# Shaping a minibinder against an OmpR/PhoB-type domain

The target was an OmpR/PhoB-type domain-containing protein from Actinomycetes, possibly just one domain of it. The binding site spanned a largely hydrophobic helix face and the neighbouring strands and loops.

Target sequence: MEDYVTKPLRITEVLARVQGLLRGRDHERDANTPRYGDLVLDDTTCCATRGIRPLDLTPAEYRLLRHLLANAGRVLSKEQISRLVWGEFRAGQAIEKLVERLRNKVHEEGPELIHTRRGFGYWLGHQE

Starting binder, 64 residues in three helices: SMEARVRQSLREAEIFRLFRRASKSRKLRAIQVIKNAARRSAGGELPPRIARMFRDAERSVRNQ

Modelled complex:
């Protein structure tokens, strides 16, 4: 099962979310729309934007970003990321590739948000 | 059922109407939501007219 990190979406919920977005009257539940600056995630649809730019994230990339955001300012080790994203151990190279793909999408425009603490892991935040 | 099909048809019509009037940023966000749903559902549950509209519109909206 390739989609093991996200809840299956009901199509009626998806279409209702689309209608709300297009109207501009989002009945958002703030707990389900985590944000950091102009980075906004939507846990119901597993979609993310940075400013007006949609991020085209895979399920694994979304989960990684979601957990980095929930732990903003704190370093997550490769072991923690493996557990949080897949629920099991993955080789460090797989984590590195996942982070790089996510970093490339998030940093295409705007200040860097995803940072490496060499030897310790990765974190999300603003650098001074 | 026939009632369910009518209800879905009305929702699709409303989405098309709203999409035409929406701002660029709202259009792009809606397109992304639909793209993610298509990838996750294997496409079979997503109404085909909605999927086609958003797939075809993405390039046009990005050029606005």
């Amino acid at each position: 099962m390739e989609d093991y990190v996200t809840k299956p979406l009901r199509i009626t919920e998806v279409l209702a979310r689309v209608q709300g977005l297009l109207r501009g009257r989002d009945h958002e539940r703030d707990a389900n729309t985590p944000r950091y600056g102009d980075l906004v995630l939507d846990d119901t649809t597993c979609c993310a934007t940075r400013g007006i730019r949609p991020l085209d994230l895979t399920p694994a990339e979304y989960r990684l970003l979601r957990h980095l955001l929930a732990n903003a300012g704190r370093v997550l080790s490769k072991e923690q990321i493996s557990r949080l994203v897949w629920g099991e151990f993955r080789a460090g190279q797989a984590i590195e590739k996942l982070v790089e793909r996510l970093r490339n999408k998030v940093h295409e425009e705007g200040p860097e948000l995803i940072h490496t603490r060499r030897g310790f892991g990765y974190w999300l935040g603003h650098q001074e | 059922s026939m009632e369910a099909r009518v209800r879905q048809s009305l929702r699709e019509a409303e989405i098309f109407r709203l999409f035409r009037r929406a701002s660029k940023s709202r259009k792009l966000r809606a397109i992304q939501v639909i793209k993610n749903a298509a990838r996750r559902s294997a496409g079979g549950e997503l109404p085909p007219r909605i999927a086609r509209m958003f797939r075809d519109a993405e390039r046009s909206v990005r050029n606005q």

Nothing here was measured: the structures were computed, and each binding change reflects a computed assessment of the variant's interface. Each step mutated the working design, the best one so far.

## The binder's first two helices and their loops

Step 1 tested A22L and R40F, and predicted binding fell. The binder's Ala22 had grazed target Leu22, while its Arg40 hydrogen-bonded to the target's Lys7 backbone and lay against Leu9 and Cys46. The bulkier variant could not be placed reliably, leaving the cause unclear.

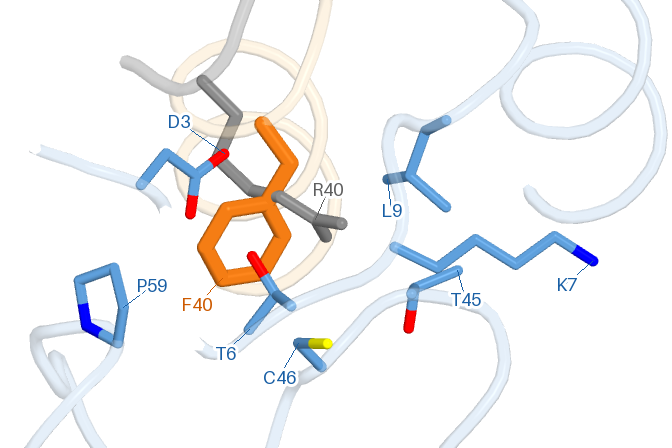
R40F laid onto the earlier pose near target Lys7, Leu9 and Cys46, with the old side chain gray, the new one orange and target residues blue. Only one of the repeated predictions is pictured each time, with dashes for its possible hydrogen bonds; some don't hold up in repeat predictions, and the text doesn't count them.

Modelled affinity after F19N and R26I was reduced. Binder Phe19 had rested on target Leu22, and binder Arg26 had skimmed the target from Leu21 to Gly24. No dependable pose emerged, though asparagine would offer a leucine little hydrophobic surface.

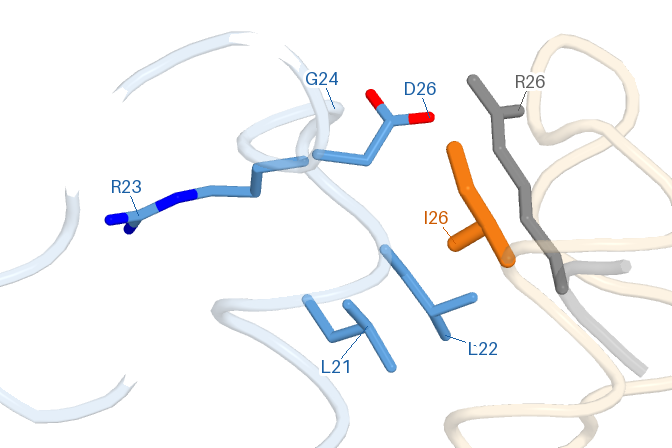
R26I beside target Leu21, Leu22, Arg23 and Gly24.

With F19H and L46A, predicted binding weakened. Binder Phe19 and Leu46 had covered target Leu22 and Ile11, respectively. The new arrangement was uncertain, but both mutations plausibly removed hydrophobic cover.

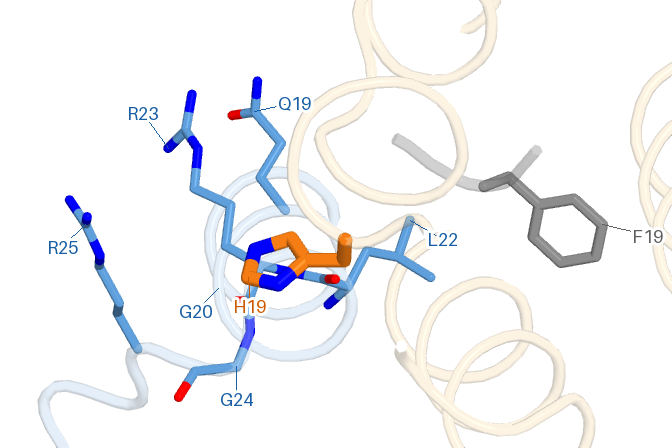
F19H laid onto the earlier pose near target Leu22 and Arg23.

The L28R and R39V variant was computed to bind less well. Binder Leu28 had only brushed target Ile52, whereas Arg39 formed a salt bridge with target Asp56. Valine cannot pair with a carboxylate, a possible cause, though the variant's position was unresolved.

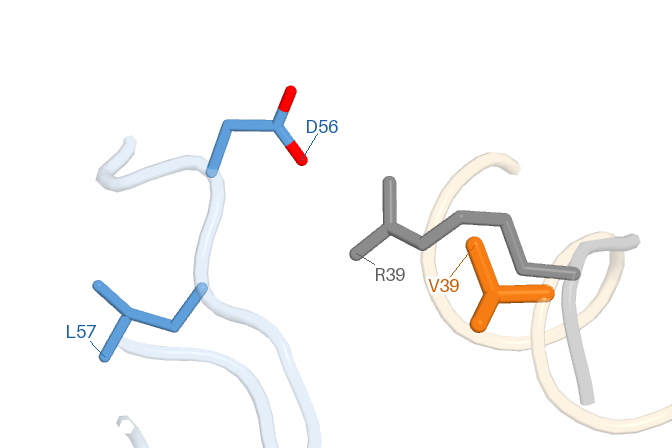
R39V laid onto the earlier pose beside target Asp56 and Leu57.

Predicted affinity after S41N was essentially unchanged. Binder Ser41 had no stable partner, and asparagine just reached target Leu9. Binder Leu28 settled against target Ile52 while Arg40 left target Cys46, perhaps an even trade. The mutation was not kept.

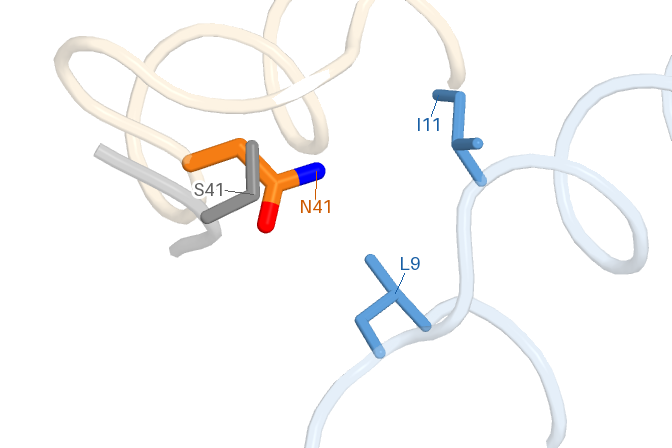
S41N near target Leu9 and Ile11.

With E14P, modelled binding weakened. Binder Glu14 had leaned on target Gln19 and paired with Arg23. The variant had no trustworthy pose; proline removes the charge and tends to disrupt a helix, and either could have mattered.

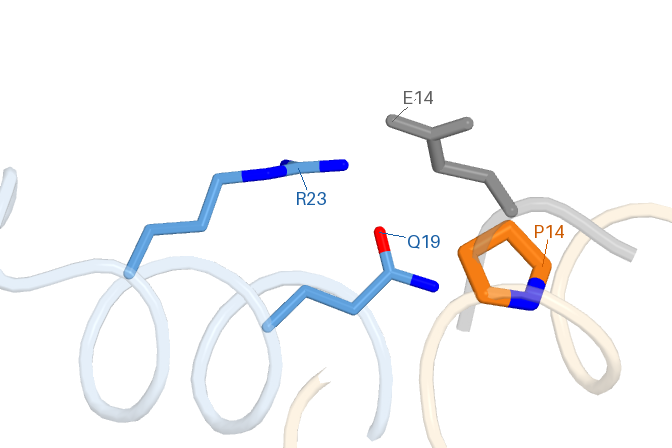
E14P near target Gln19 and Arg23.

Step 7 tested R40M, and the prediction was a gain. Binder Met40 gave up arginine's hydrogen bond to the target's Lys7 backbone, kept Leu9 and Cys46, and added Pro59. A flexible, nonpolar chain probably suited these nonpolar neighbours better. R40M entered the working design.

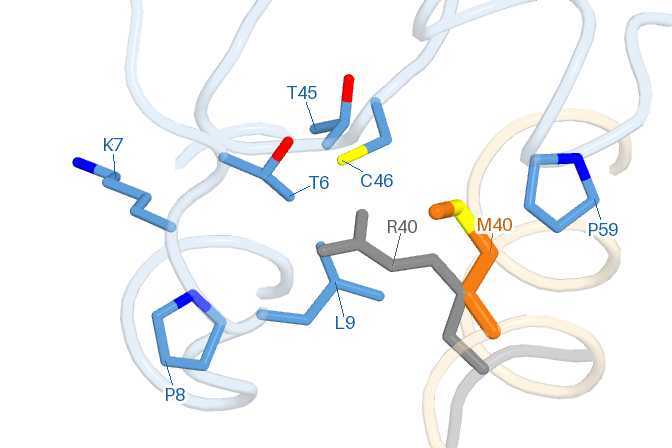
R40M among target Lys7, Leu9, Cys46 and Pro59.

Expected affinity after S25N, S41N and E45D improved, and all three were kept. Binder Asn25 now grazed target Ile52, Asn41 brushed target Pro8, and Asp45 stayed against target Ile11. Binder Arg11 also regained a hydrogen bond to target Gln19 that had disappeared in the previous step. These small shifts did not single out a responsible mutation.

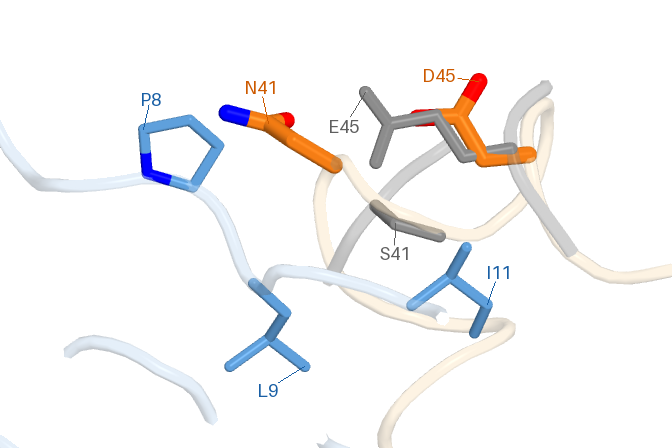
S41N and E45D near target Pro8, Leu9 and Ile11.

## The target's helix face and adjoining strand

With R11E and V33D, predicted binding weakened sharply. Binder Arg11 had contacted target Leu15 and Gln19, while Val33 nestled among target Val18, Thr45 and Cys47. No reliable pose remained. Burying aspartate there would probably be costly, but the charge reversal at binder position 11 could also have contributed.

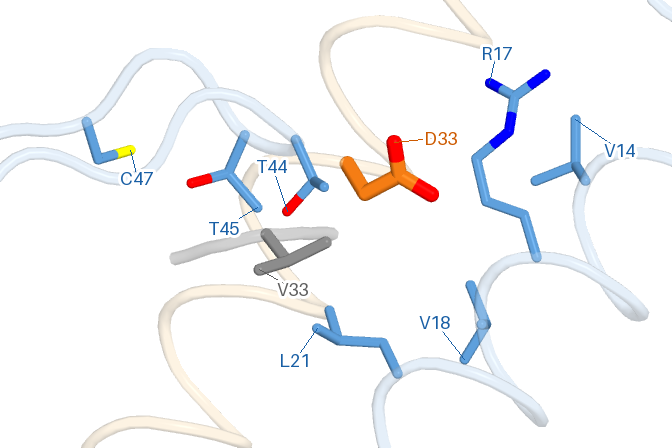
V33D among target Val18, Thr45 and Cys47.

Step 10 combined R29L, M40Q and L46V, and the computed result was a large loss. Binder position 29 exchanged a salt bridge to target Asp26 for contact with Leu21 and Thr49, and binder Val46 still met target Ile11. Binder Gln40 lost methionine's hold on target Cys46 and Pro59 and only skimmed Pro8 and Leu9, making it a plausible but unproven culprit.

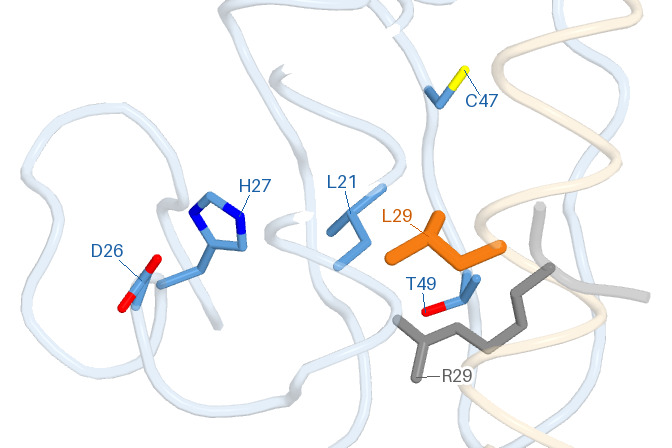
R29L near target Leu21, Asp26 and Thr49.

Modelled affinity after R39S and A42G was reduced. Binder Arg39 had bound target Asp56 and the Leu57 backbone, and binder Ala42 had touched target Leu9. Neither replacement held a steady contact, presumably because both were too short.

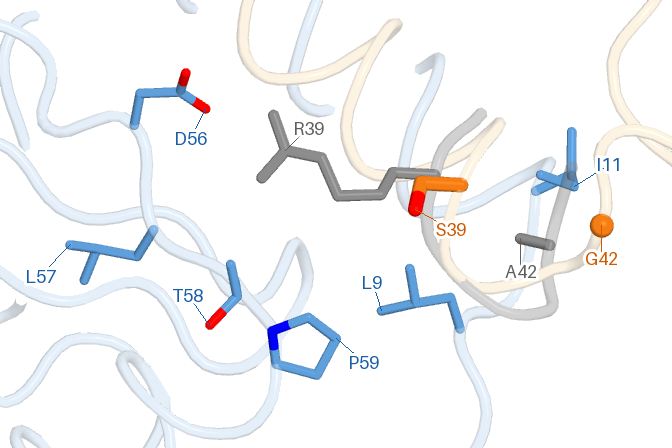
R39S and A42G near target Leu9, Asp56 and Leu57.

With R29D and V33I, predicted binding declined. Binder Asp29 touched target Leu21 but put a negative charge beside target Asp26, likely turning attraction into repulsion. Binder Ile33 kept target Val18 but lost Thr45 and Cys47.

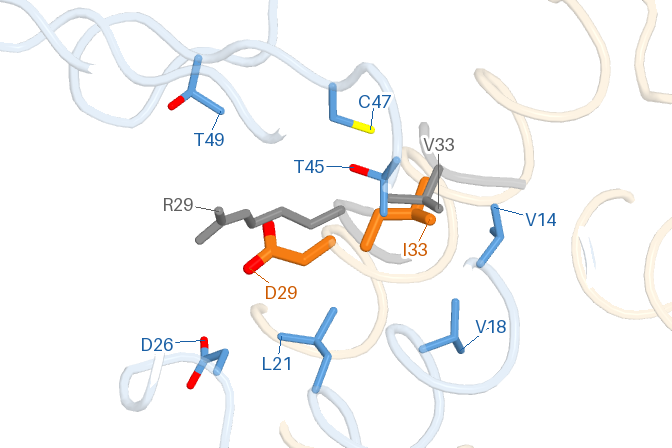
V33I and R29D near target Val18, Leu21, Asp26 and Cys47.

## Around the end of the target's helix

The R26W variant was predicted to bind much more weakly. Binder Arg26 had lain against target Gly24, and the tryptophan version could not be placed with confidence. This exposed spot, lined with backbone groups, may prefer a flexible polar chain to a hydrophobic one.

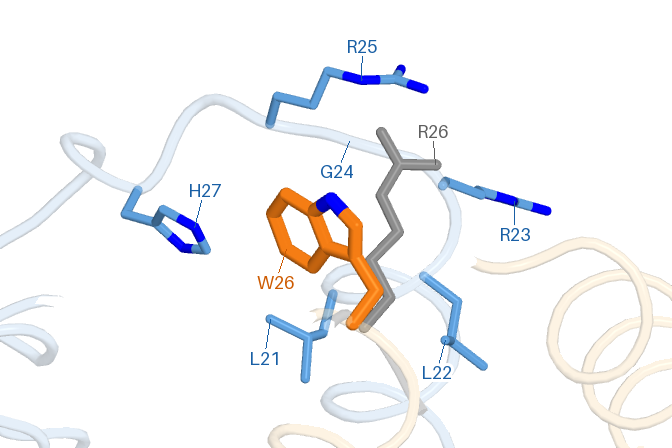
R26W near target Leu21, Gly24 and Arg25.

Computed affinity after R29V and A51V improved, and both joined the working design. Binder Val29 gave up the salt bridge to target Asp26 and fitted against Leu21, Thr49 and Pro54, while Val51 made no steady target contact. Compact hydrophobic packing may have outweighed the ion pair, although an indirect effect of Val51 could not be excluded.

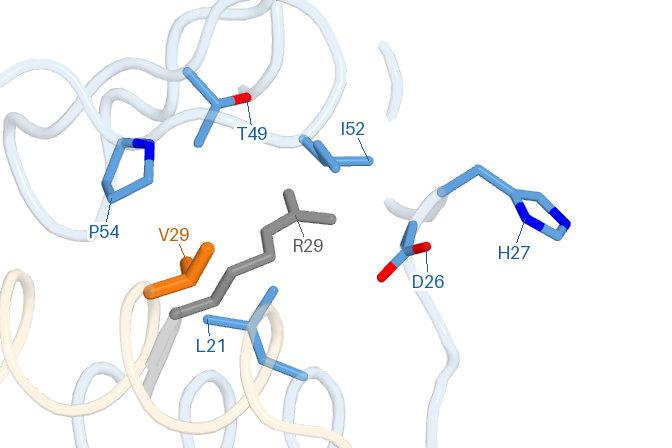
R29V among target Leu21, Asp26, Thr49 and Pro54.

With F19Y, predicted binding held steady. The binder's tyrosine covered target Leu22 as phenylalanine had, so its hydroxyl apparently added little. Phe19 stayed.

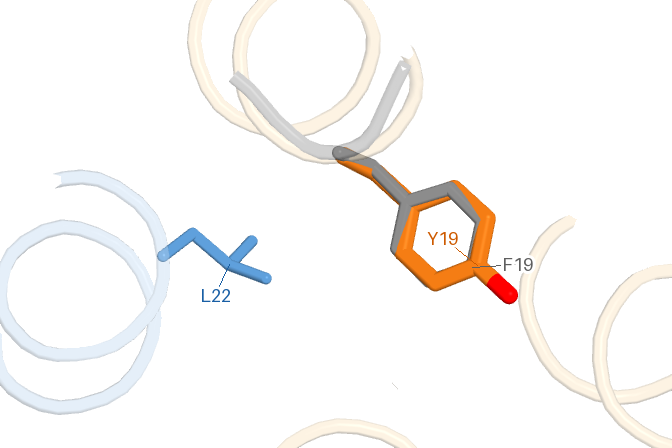
F19Y beside target Leu22.

Step 16 tested F19W and L28M, and the model gave a large loss. Binder Trp19 still met target Leu22, and Met28, like leucine, only grazed target Pro54. Binder Val29 lost Pro54 as the first helix picked up target Ala16 and Val18. The larger ring may have shifted the binder, but the contacts did not account for so steep a drop.

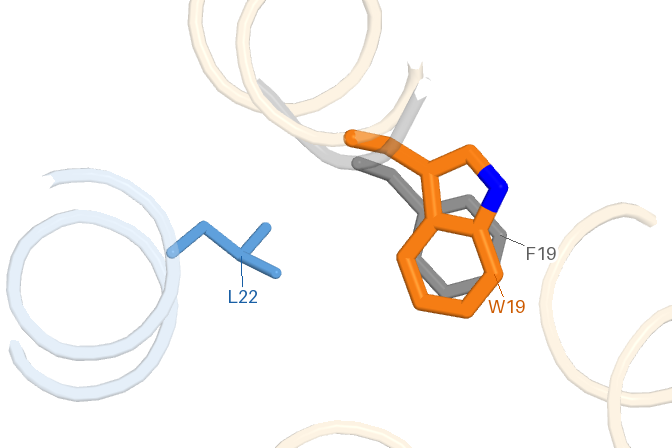
F19W beside target Leu22.

Expected affinity after R26L and K27F was greatly reduced. Binder Arg26 had contacted target Gly24, and Lys27 had brushed target Leu22. The variant's placement was uncertain, but the result again suggested that hydrophobic side chains were unwelcome at binder position 26.

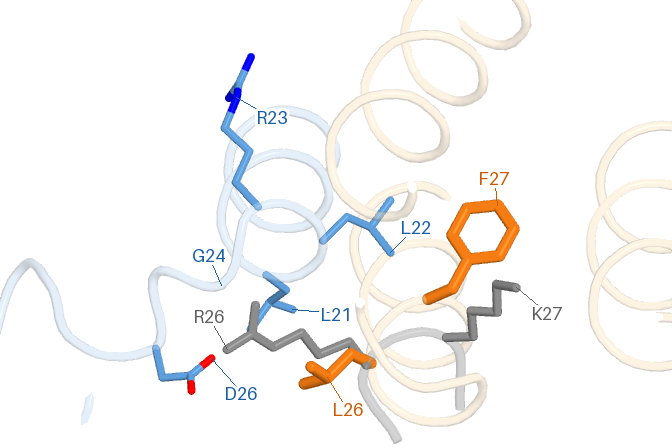
R26L and K27F laid onto the earlier pose near target Leu22, Arg23 and Gly24.

## The interface centre and the binder's third helix

With E14N and V33I, predicted binding improved, and both were carried forward. Binder Asn14 lost the salt bridge to target Arg23, yet binder Arg26 gained one to target Asp26 and a hydrogen bond to the Leu21 backbone. Binder Ile33 retained target Val18, Thr45 and Cys47, possibly filling that pocket more fully. It had earlier lost ground when paired with Asp29, so context seemed to matter, and neither mutation could take sole credit.

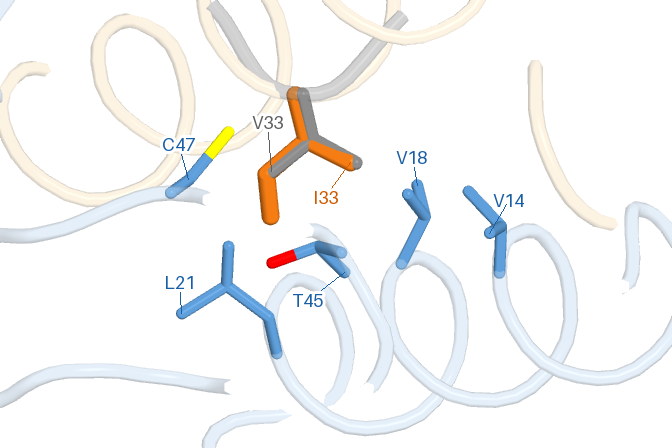
V33I among target Val18, Thr45 and Cys47.

The S60R variant was computed to bind far less well. Neither side chain at binder position 60 made steady target contact, yet binder Gln32 lost its hydrogen bond to target Asp56, Met40 left target Cys46, and Asn41 left target Ile11. The contacts did not reveal how this distant mutation acted.

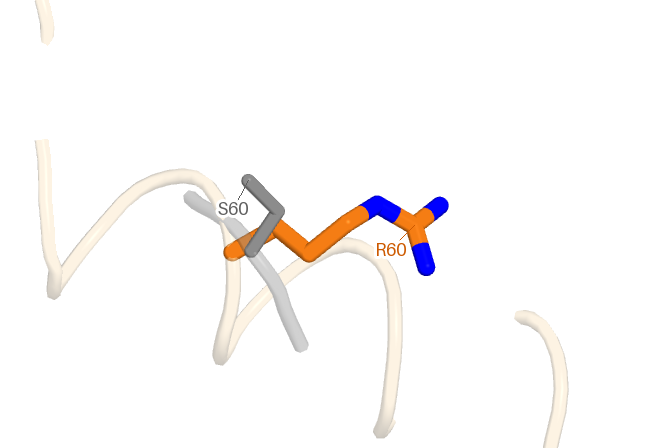
S60R, with no target residue close enough to be drawn.

## What this target wants

The best design came from step 18 and carried E14N, S25N, R29V, V33I, R40M, S41N, E45D and A51V. It was predicted to bind far better than the start, with a confidently modelled interface.

Final sequence: SMEARVRQSLREANIFRLFRRASKNRKLVAIQIIKNAARMNAGGDLPPRIVRMFRDAERSVRNQ

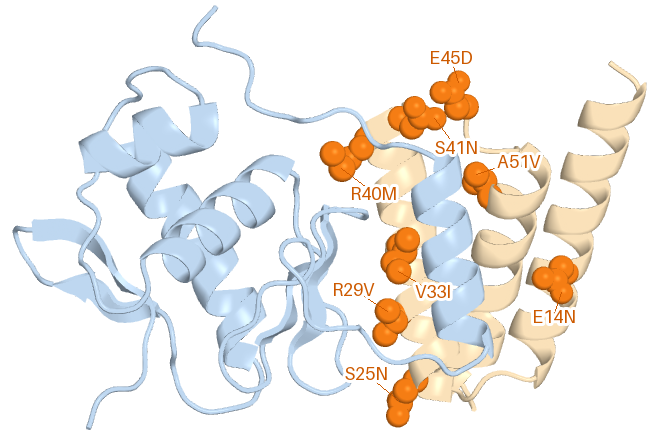
The final complex, with the target pale blue, the binder pale orange and side chains that differ from the start as orange spheres.

The predictions favored a hydrophobic centre. Binder Ile15, Leu18 and Phe19 covered the target helix around Leu15, Gln19 and Leu22, with phenylalanine or tyrosine serving equally at position 19. Binder Val29 and Ile33 supplied compact, branched side chains where that helix met the strand, and Leu46 covered target Ile11. The clearest individual gain came from binder Met40, a flexible nonpolar chain reaching target Leu9, Cys46 and Pro59.

At the rim, the predictions favored long polar side chains: binder Arg26 for target Asp26 and the nearby backbone, and binder Arg39 and Gln32 for target Asp56. Binder Asn36 added hydrogen bonds to the backbone of target Thr45 and Cys46.

They argued against tryptophan at binder position 26, proline at 14 and arginine at 60. Less certainly, since these mutations came with others, they disfavored aliphatic residues at binder position 26, acids at 11, 29 or 33, short side chains at 39, glutamine or phenylalanine at 40, and asparagine, histidine or tryptophan at 19.